# Minibinder substitutions against a transposase IS4-like domain

The target is a transposase IS4-like domain-containing protein from an unclassified Methanosphaera.

Target sequence: MFSKAIVSNTLFNLRNIDKEYYVNENSFIYSKKLTPENTAGIILNNNGSNINSQARHFIKRINNNWFTKVSGSAFCQRRQNLLPKLFKDENDKLIQNVYKQLKHLHKYNGKTLLAADTSIKTLSNHTITNEVYGIKSKLDAKNTIPRARISCITDTLTNIIVNASINIEASSEPKIACNQINELQNIIDLDNSIIMGDRGYDSLEMILNIIEQHSYFIIRLKDSTFKKERKYLT

Starting binder: MKKPDIPLTPSLRELYDEYASILPSMTAEEIGELFAEVIRDGSRDDLRVFLTVLMEQGIDFILVAKRDGDGAQAAVYPS

Computed backbone of the complex, before any changes:
């Protein structure tokens, strides 16, 4: 899907991380092996294995040195010093380059087909995840599972995720989708895109937001999309 | 049963009844013209009720609309 040149440009940018992406200006002053760039590299190469193994494999690969040691705990400490905005900004640049430069992306009658979708994911049960993503006023560790709402806009013909966000479970799906579409308007040509809503209860609100916020849109409504709204006119 | 599960305000009930009476007899072209008027002149609640009644017809639609300054154009296609 992506050209080698586009991927190489993203990798070059991630090897030259601007200090604006540090949590503090001093964040990496004492970090000799876990530079901002190496820390970002380990994050992006996550394969789900043990953190110690991941950190060692990545650093060994780039240093070509069996004796270079980086602990998982050092990596966990250093990754807290990078702002997540780094990865969002580089993804946005990548998506813009893909849609601007690749001429043979799959289209439906010359249009990009975008689907807005959301899911709930269970997070690891930690004090911090329960504090942020659990029911805060009633956090009882044995009765509460922290969960996040993962919201994606996906090009359905290419399977490219063009925007993603993570929010608390209680967040409004239509407002999230609206914000994601507003972010995309500067990245891809939404006037030549079809935006499809989720079939759930909140799909009508998302469709209303799309209609209110865009100069041109194509929306597919399905019989089952509005069953709750047809019953409850509010 | 005719009564909804939640109360309708008098103005929303009137709007629902109006659309429910006219939309089933309209062509796709006429529905598109009405859709353009609702986009242009209606509130969010007008649009909500319009879309709800349209979906009660039990068929899938593709809605196409373009807003340009003071104007709007729209089309509705059965899918």
């Amino acid at each position: 899907m992506f050209s080698k040149a586009i991927v190489s440009n993203t990798l070059f940018n991630l090897r030259n991380i601007d200090k604006e992406y540090y949590v503090n200006e001093n964040s990496f002053i004492y970090s000799k092996k876990l530079t901002p760039e190496n820390t970002a590299g380990i994050i992006l190469n996550n394969n789900g294995s043990n953190i110690n193994s991941q950190a060692r494999h990545f650093i060994k690969r780039i240093n070509n040195n069996w004796f270079t040691k980086v602990s998982g705990s050092a990596f966990c400490q250093r990754r807290q010093n990078l702002l997540p905005k780094l990865f969002k900004d580089e993804n946005d640049k990548l998506i813009q380059n893909v849609y601007k430069q690749l001429k043979h992306l799959h289209k439906y009658n010359g249009k990009t087909l975008l689907a807005a979708d959301t899911s709930i994911k269970t997070l690891s049960n930690h004090t911090i995840t329960n504090e942020v993503y659990g029911i805060k006023s009633k956090l009882d560790a044995k009765n509460t599972i922290p969960r996040a709402r993962i919201s994606c806009i996906t090009d359905t013909l290419t399977n490219i995720i063009v925007n993603a966000s993570i929010n608390i479970e209680a967040s409004s799906e239509p407002k999230i989708a609206c914000n994601q579409i507003n972010e995309l308007q500067n990245i891809i040509d939404l006037d030549n895109s079809i935006i499809m809503g989720d079939r759930g209860y909140d799909s009508l609100e998302m469709i209303l937001n799309i209609i209110e916020q865009h100069s041109y849109f194509i929306i597919r409504l399905k019989d089952s999309t509005f069953k709750k709204e047809r019953k409850y006119l509010t | 049963m005719k009564k909804p599960d939640i109360p309708l305000t008098p103005s929303l009930r009137e709007l629902y009844d109006e659309y429910a009476s006219i939309l089933p007899s309209m062509t796709a072209e006429e529905i598109g013209e009405l859709f353009a008027e609702v986009i242009r002149d209606g509130s969010r609640d007008d649009l909500r009720v319009f879309l709800t009644v349209l979906m009660e017809q039990g068929i899938d639609f593709i809605l196409v609309a373009k807003r340009d300054g003071d104007g709007a154009q729209a089309a509705v296609y059965p899918s």

Every structure and binding verdict here comes from computation, not experiment.

## 1. D5I and D60W

With D5I and D60W, the score was essentially unchanged, and the starting binder remained the template. These loop substitutions removed D5's packing against target K231 and Y232, along with D60's salt bridge to target R220 and contacts with K222 and D223. The pose shifted and binder Q73 gained a hydrogen bond to target Y216, which may have compensated.

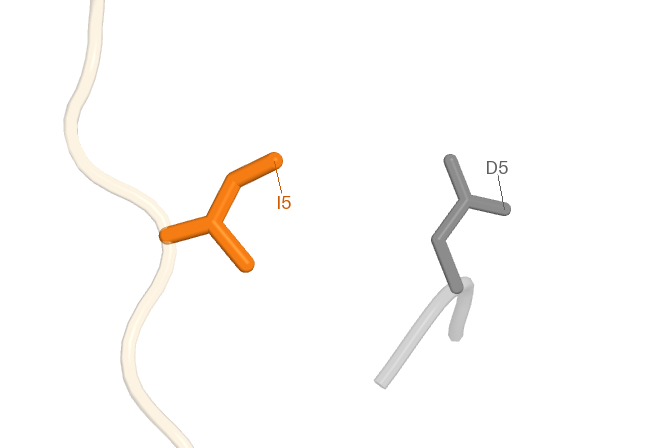
D5I, with the old binder overlaid on the new pose and no target residue near enough to draw; close-ups show old side chains gray, new ones orange and target residues blue. Throughout, dashed lines are the polar contacts of just the one model drawn; a bond that most other predictions lack is treated as absent in the text.

## 2. A65G

A65G was far superior by the score and became the template. In the binder's first strand, glycine kept the backbone hydrogen bond to target F217 but gave up alanine's packing against it. The pose shifted: binder F35 reached F217, L54 met target L221, and M55 formed a backbone hydrogen bond with target S224. Removing the methyl group probably let the helices settle better.

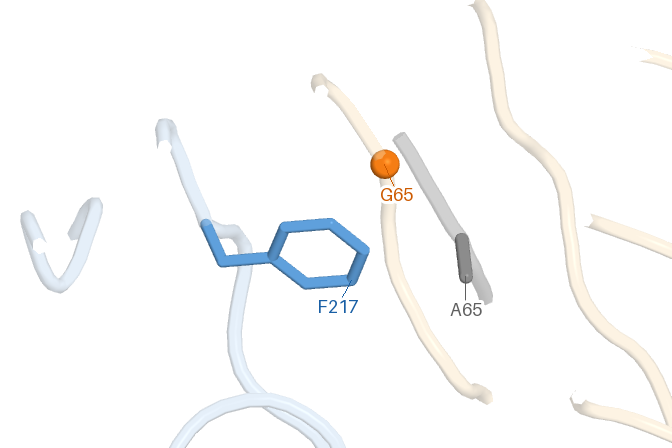
A65G beside target F217.

## 3. D5E and R44H

The D5E/R44H mutant was expected to be a weaker binder and was dropped. R44, in helix 3, had formed salt bridges with target E205 and E212 and a hydrogen bond with N209. Histidine, shorter and mostly neutral, kept only the packing on target L208, while binder E5 just grazed target Y232. Lost charge pairing is the likelier cause, though neither substitution was tested alone.

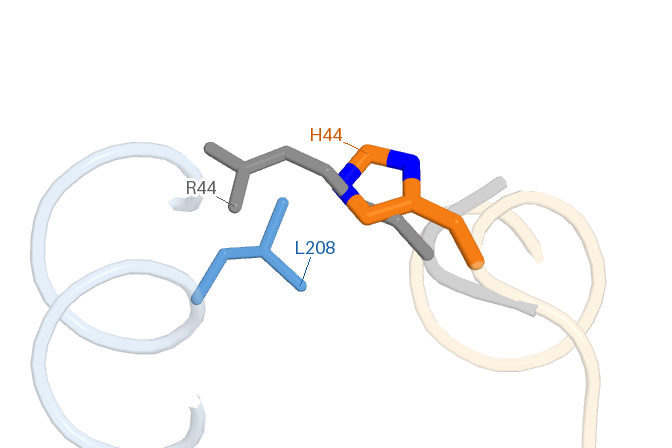
R44H near target L208, with the old binder overlaid on the new pose.

## 4. R13E

R13E was computed to be favorable and joined A65G in the template. This helix 1 arginine had hydrogen-bonded to the backbone of target Y232 and L233, whereas glutamate made no lasting contact. Binder K66 gained packing on target S215, but the contacts do not readily explain the improvement.

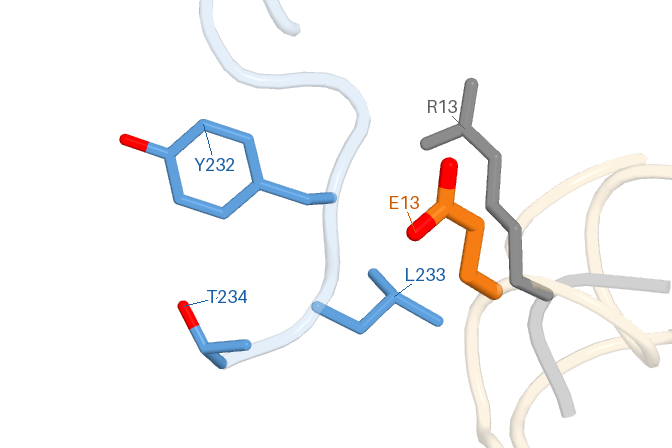
R13E with target Y232, L233 and T234.

## 5. K2R and M55R

Combining K2R with M55R gave a far inferior score, so the template stood. No reliable pose emerged. K2, in the N-terminal loop, had no regular target contact, but M55 in helix 3 had packed against target L204, L221 and S224. Putting a charge into that partly hydrophobic site is the more plausible problem.

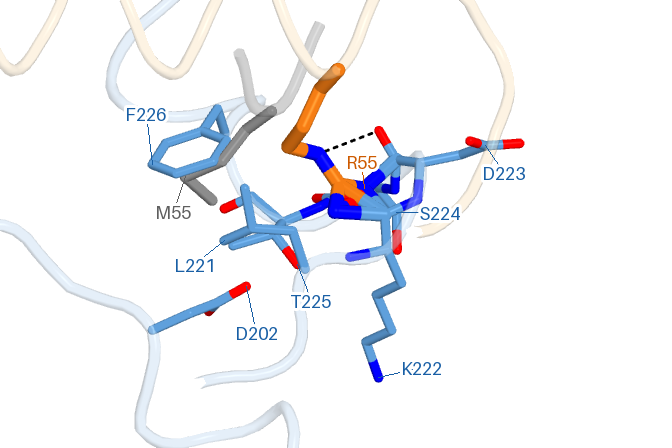
M55R with target D202 and L221 through F226.

## 6. M55R

M55R alone was computed to be strongly unfavorable and was not kept. Arginine formed a salt bridge with target D202 and still touched L221, but lost L204 and the backbone bond to S224. As the pose shifted, binder F35 left target I211 and F217, and binder R44 lost target E205. The new charge pair apparently could not cover those losses.

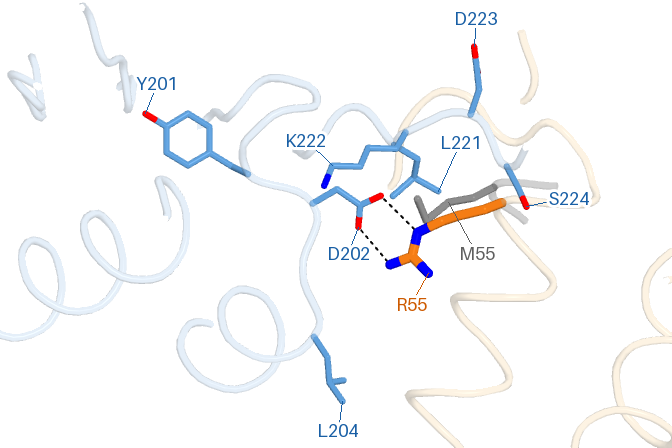
M55R among target Y201, D202, L204 and L221 through S224.

## 7. M55A and K66P

M55A with K66P was expected to be a much weaker binder, leaving the template unchanged. Alanine touched only target T225. In strand 1, proline kept K66's packing on target Y216 but lost S215 and the salt bridge to D191. Proline also lacks a backbone NH and suits strands poorly, so either substitution could have been responsible.

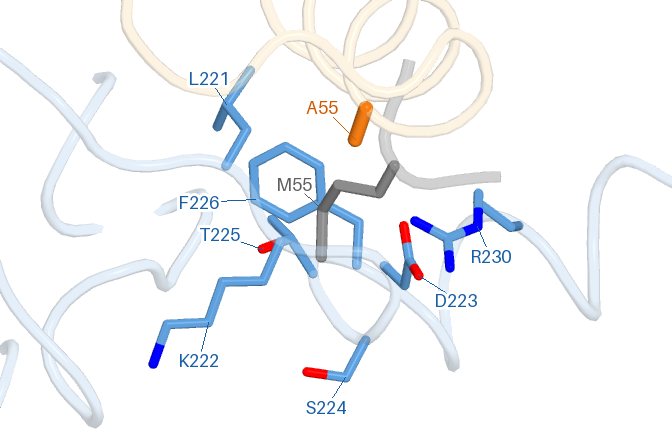
M55A with target L221 through F226 and R230.

## 8. M55L and L63I

The pair M55L and L63I proved far inferior by the score and was discarded. Leucine packed on target L221 and F226 but lost L204 and S224, including the backbone bond. In strand 1, isoleucine retained the backbone bond to target I219 and added packing on F217 and I219. Preserving hydrophobicity was not enough, perhaps because the branched side chains fitted differently.

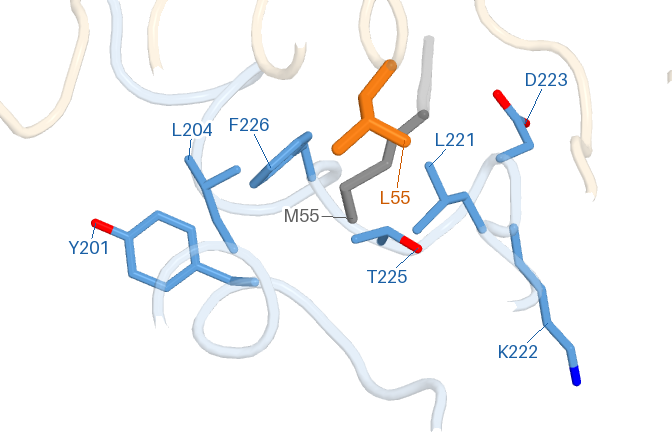
M55L with target Y201, L204, L221, K222, D223, T225 and F226.

## 9. E56N and K66F

E56N plus K66F was computed to be highly unfavorable and was set aside. The binding mode could not be modelled confidently. E56, in helix 3, had only brushed target S224 and F226, while K66 had paired with target D191. Phenylalanine cannot replace that salt bridge, a possible but unisolated cause.

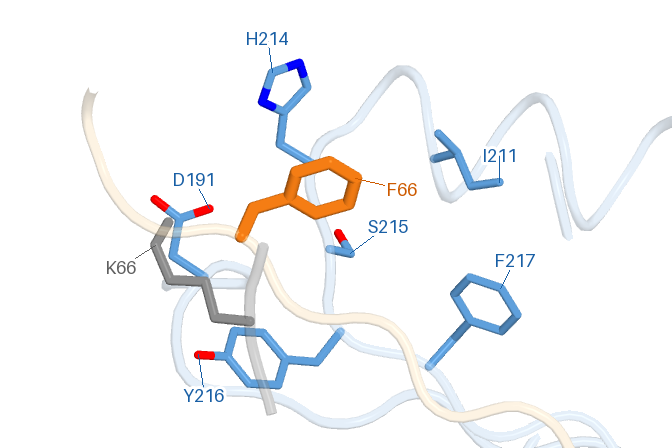
K66F with target D191, I211 and H214 through F217.

## 10. Q73H

Q73H was inferior by the score, and glutamine stayed. Neither residue at this strand 2 position held a consistent target contact, so the contacts leave the decline unexplained.

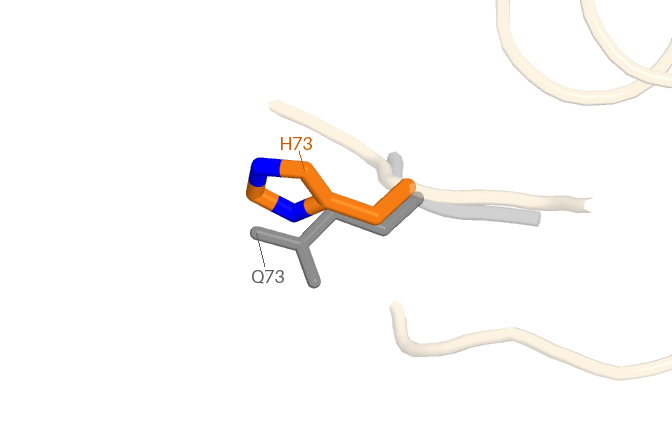
Q73H, with no target residue near enough to draw.

## 11. F35D and M55R

The mutant carrying F35D and M55R was expected to bind much more weakly and was rejected. Its placement on the target was uncertain. F35, in helix 2, had covered target I211 and F217, a hydrophobic patch ill suited to aspartate. However, M55R had caused a large drop by itself, so F35D's share is unknown.

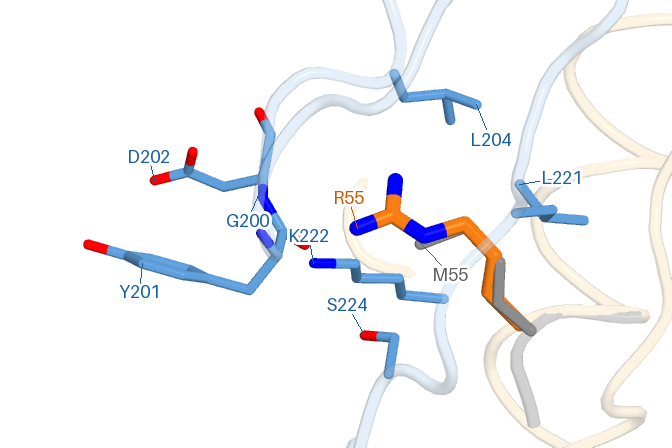
M55R near target G200, Y201, D202, L204, L221, K222 and S224, with the mutant overlaid on the earlier pose.

## 12. L51F

L51F was computed to be unfavorable and was not carried forward. In helix 3, leucine had touched target L204, and phenylalanine also reached I207, L208 and I211. But the pose shifted, and binder I39, L47 and L54 lost target I211, L208 and L221, respectively. The larger ring seems to have gained contacts at its neighbors' expense.

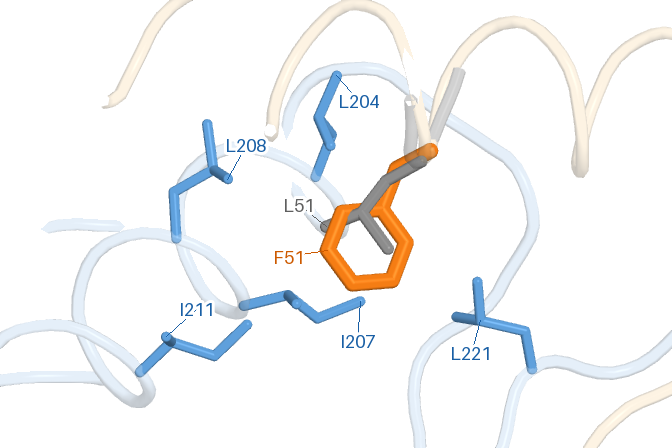
L51F with target L204, I207, L208, I211 and L221, with the old binder overlaid on the new pose.

## 13. S79W

With S79W, the binder was expected to be much weaker, so serine was retained. The C-terminal serine had scarcely reached target R220. Tryptophan packed against it, but binder K66 lost its salt bridge to target D191. That trade may have contributed, though it does not clearly account for so large a drop.

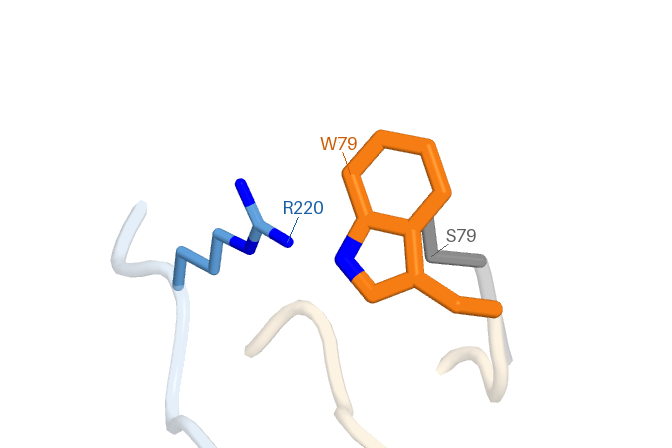
S79W beside target R220.

## 14. R44A

R44A was far inferior by the score and was abandoned. No dependable pose remained. Alanine can neither pair with target E205 and E212 nor offer arginine's long aliphatic stem to L208. Together with the R44H mutant, this suggests that a long, positive side chain anchors helix 3 here.

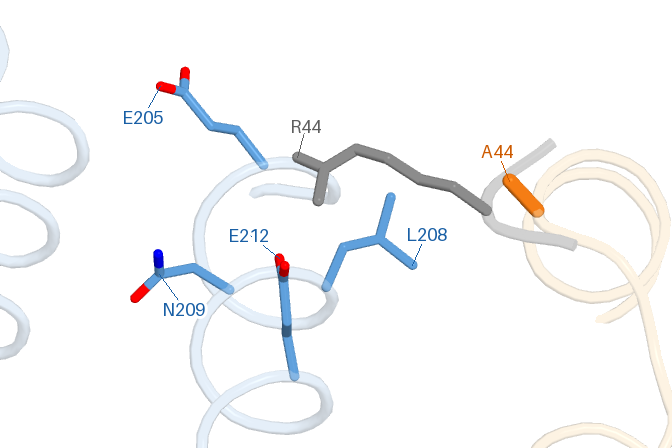
R44A with target E205, L208, N209 and E212.

## 15. M55R and Q57M

M55R together with Q57M was expected to be a stronger binder and became the template. In a shifted pose, R55 paired with target D202 and packed on L221 and K222, this time keeping the backbone bond to S224. Binder R44 and L47 gained target L204. Since M55R alone had fared much worse, Q57M made the difference in this background. Yet this helix 3 methionine only skimmed target T225, where glutamine had no stable contact, so its effect was probably indirect.

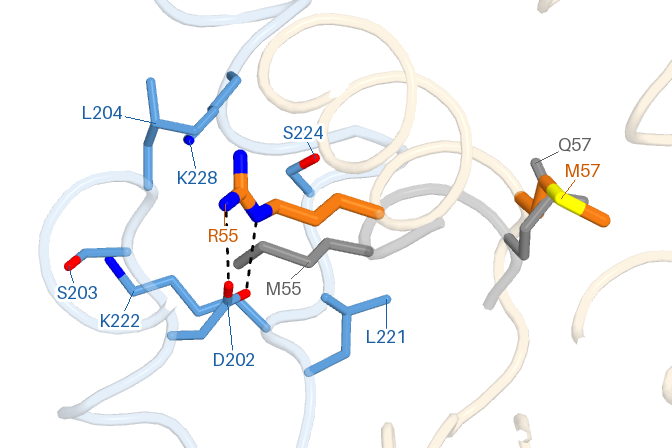
M55R and Q57M with target D202, S203, L204, L221, K222, S224 and K228.

## The resulting design

The best design carried R13E, M55R, Q57M and A65G. It had a confidently modelled interface and was far superior to the start by the score.

Final binder: MKKPDIPLTPSLEELYDEYASILPSMTAEEIGELFAEVIRDGSRDDLRVFLTVLREMGIDFILVGKRDGDGAQAAVYPS

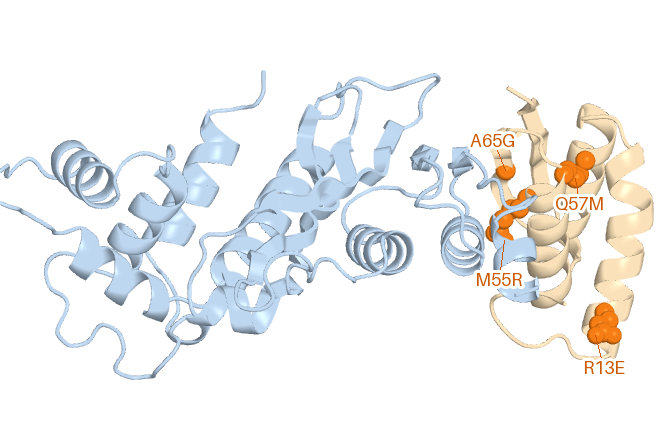
The final complex, with the target pale blue, the binder pale orange and side chains that differ from the start as orange spheres.

## What this target wants

The predictions favor a strand that pairs through binder F61, L63 and G65 with the backbone of target L221, I219 and F217. Glycine was much preferred to alanine at 65. Alongside it, hydrophobic binder residues F35, I39, L47, L51 and L54 cover target L204, I207, L208, I211, F217 and L221.

Around that core, the models favor positive side chains facing target acids: binder R44 at E205 and K66 at D191, although K66 was only changed in double mutants. Binder R55 at target D202 was favorable only with M57, and every position 55 mutant that lost the backbone bond to target S224 fared poorly. Binder D60 pairs with target R199 and R220, but appeared replaceable in the starting design.

The predictions argue against shortening binder R44, placing large aromatics at 51 or 79, and assuming that extra contacts mean a better fit.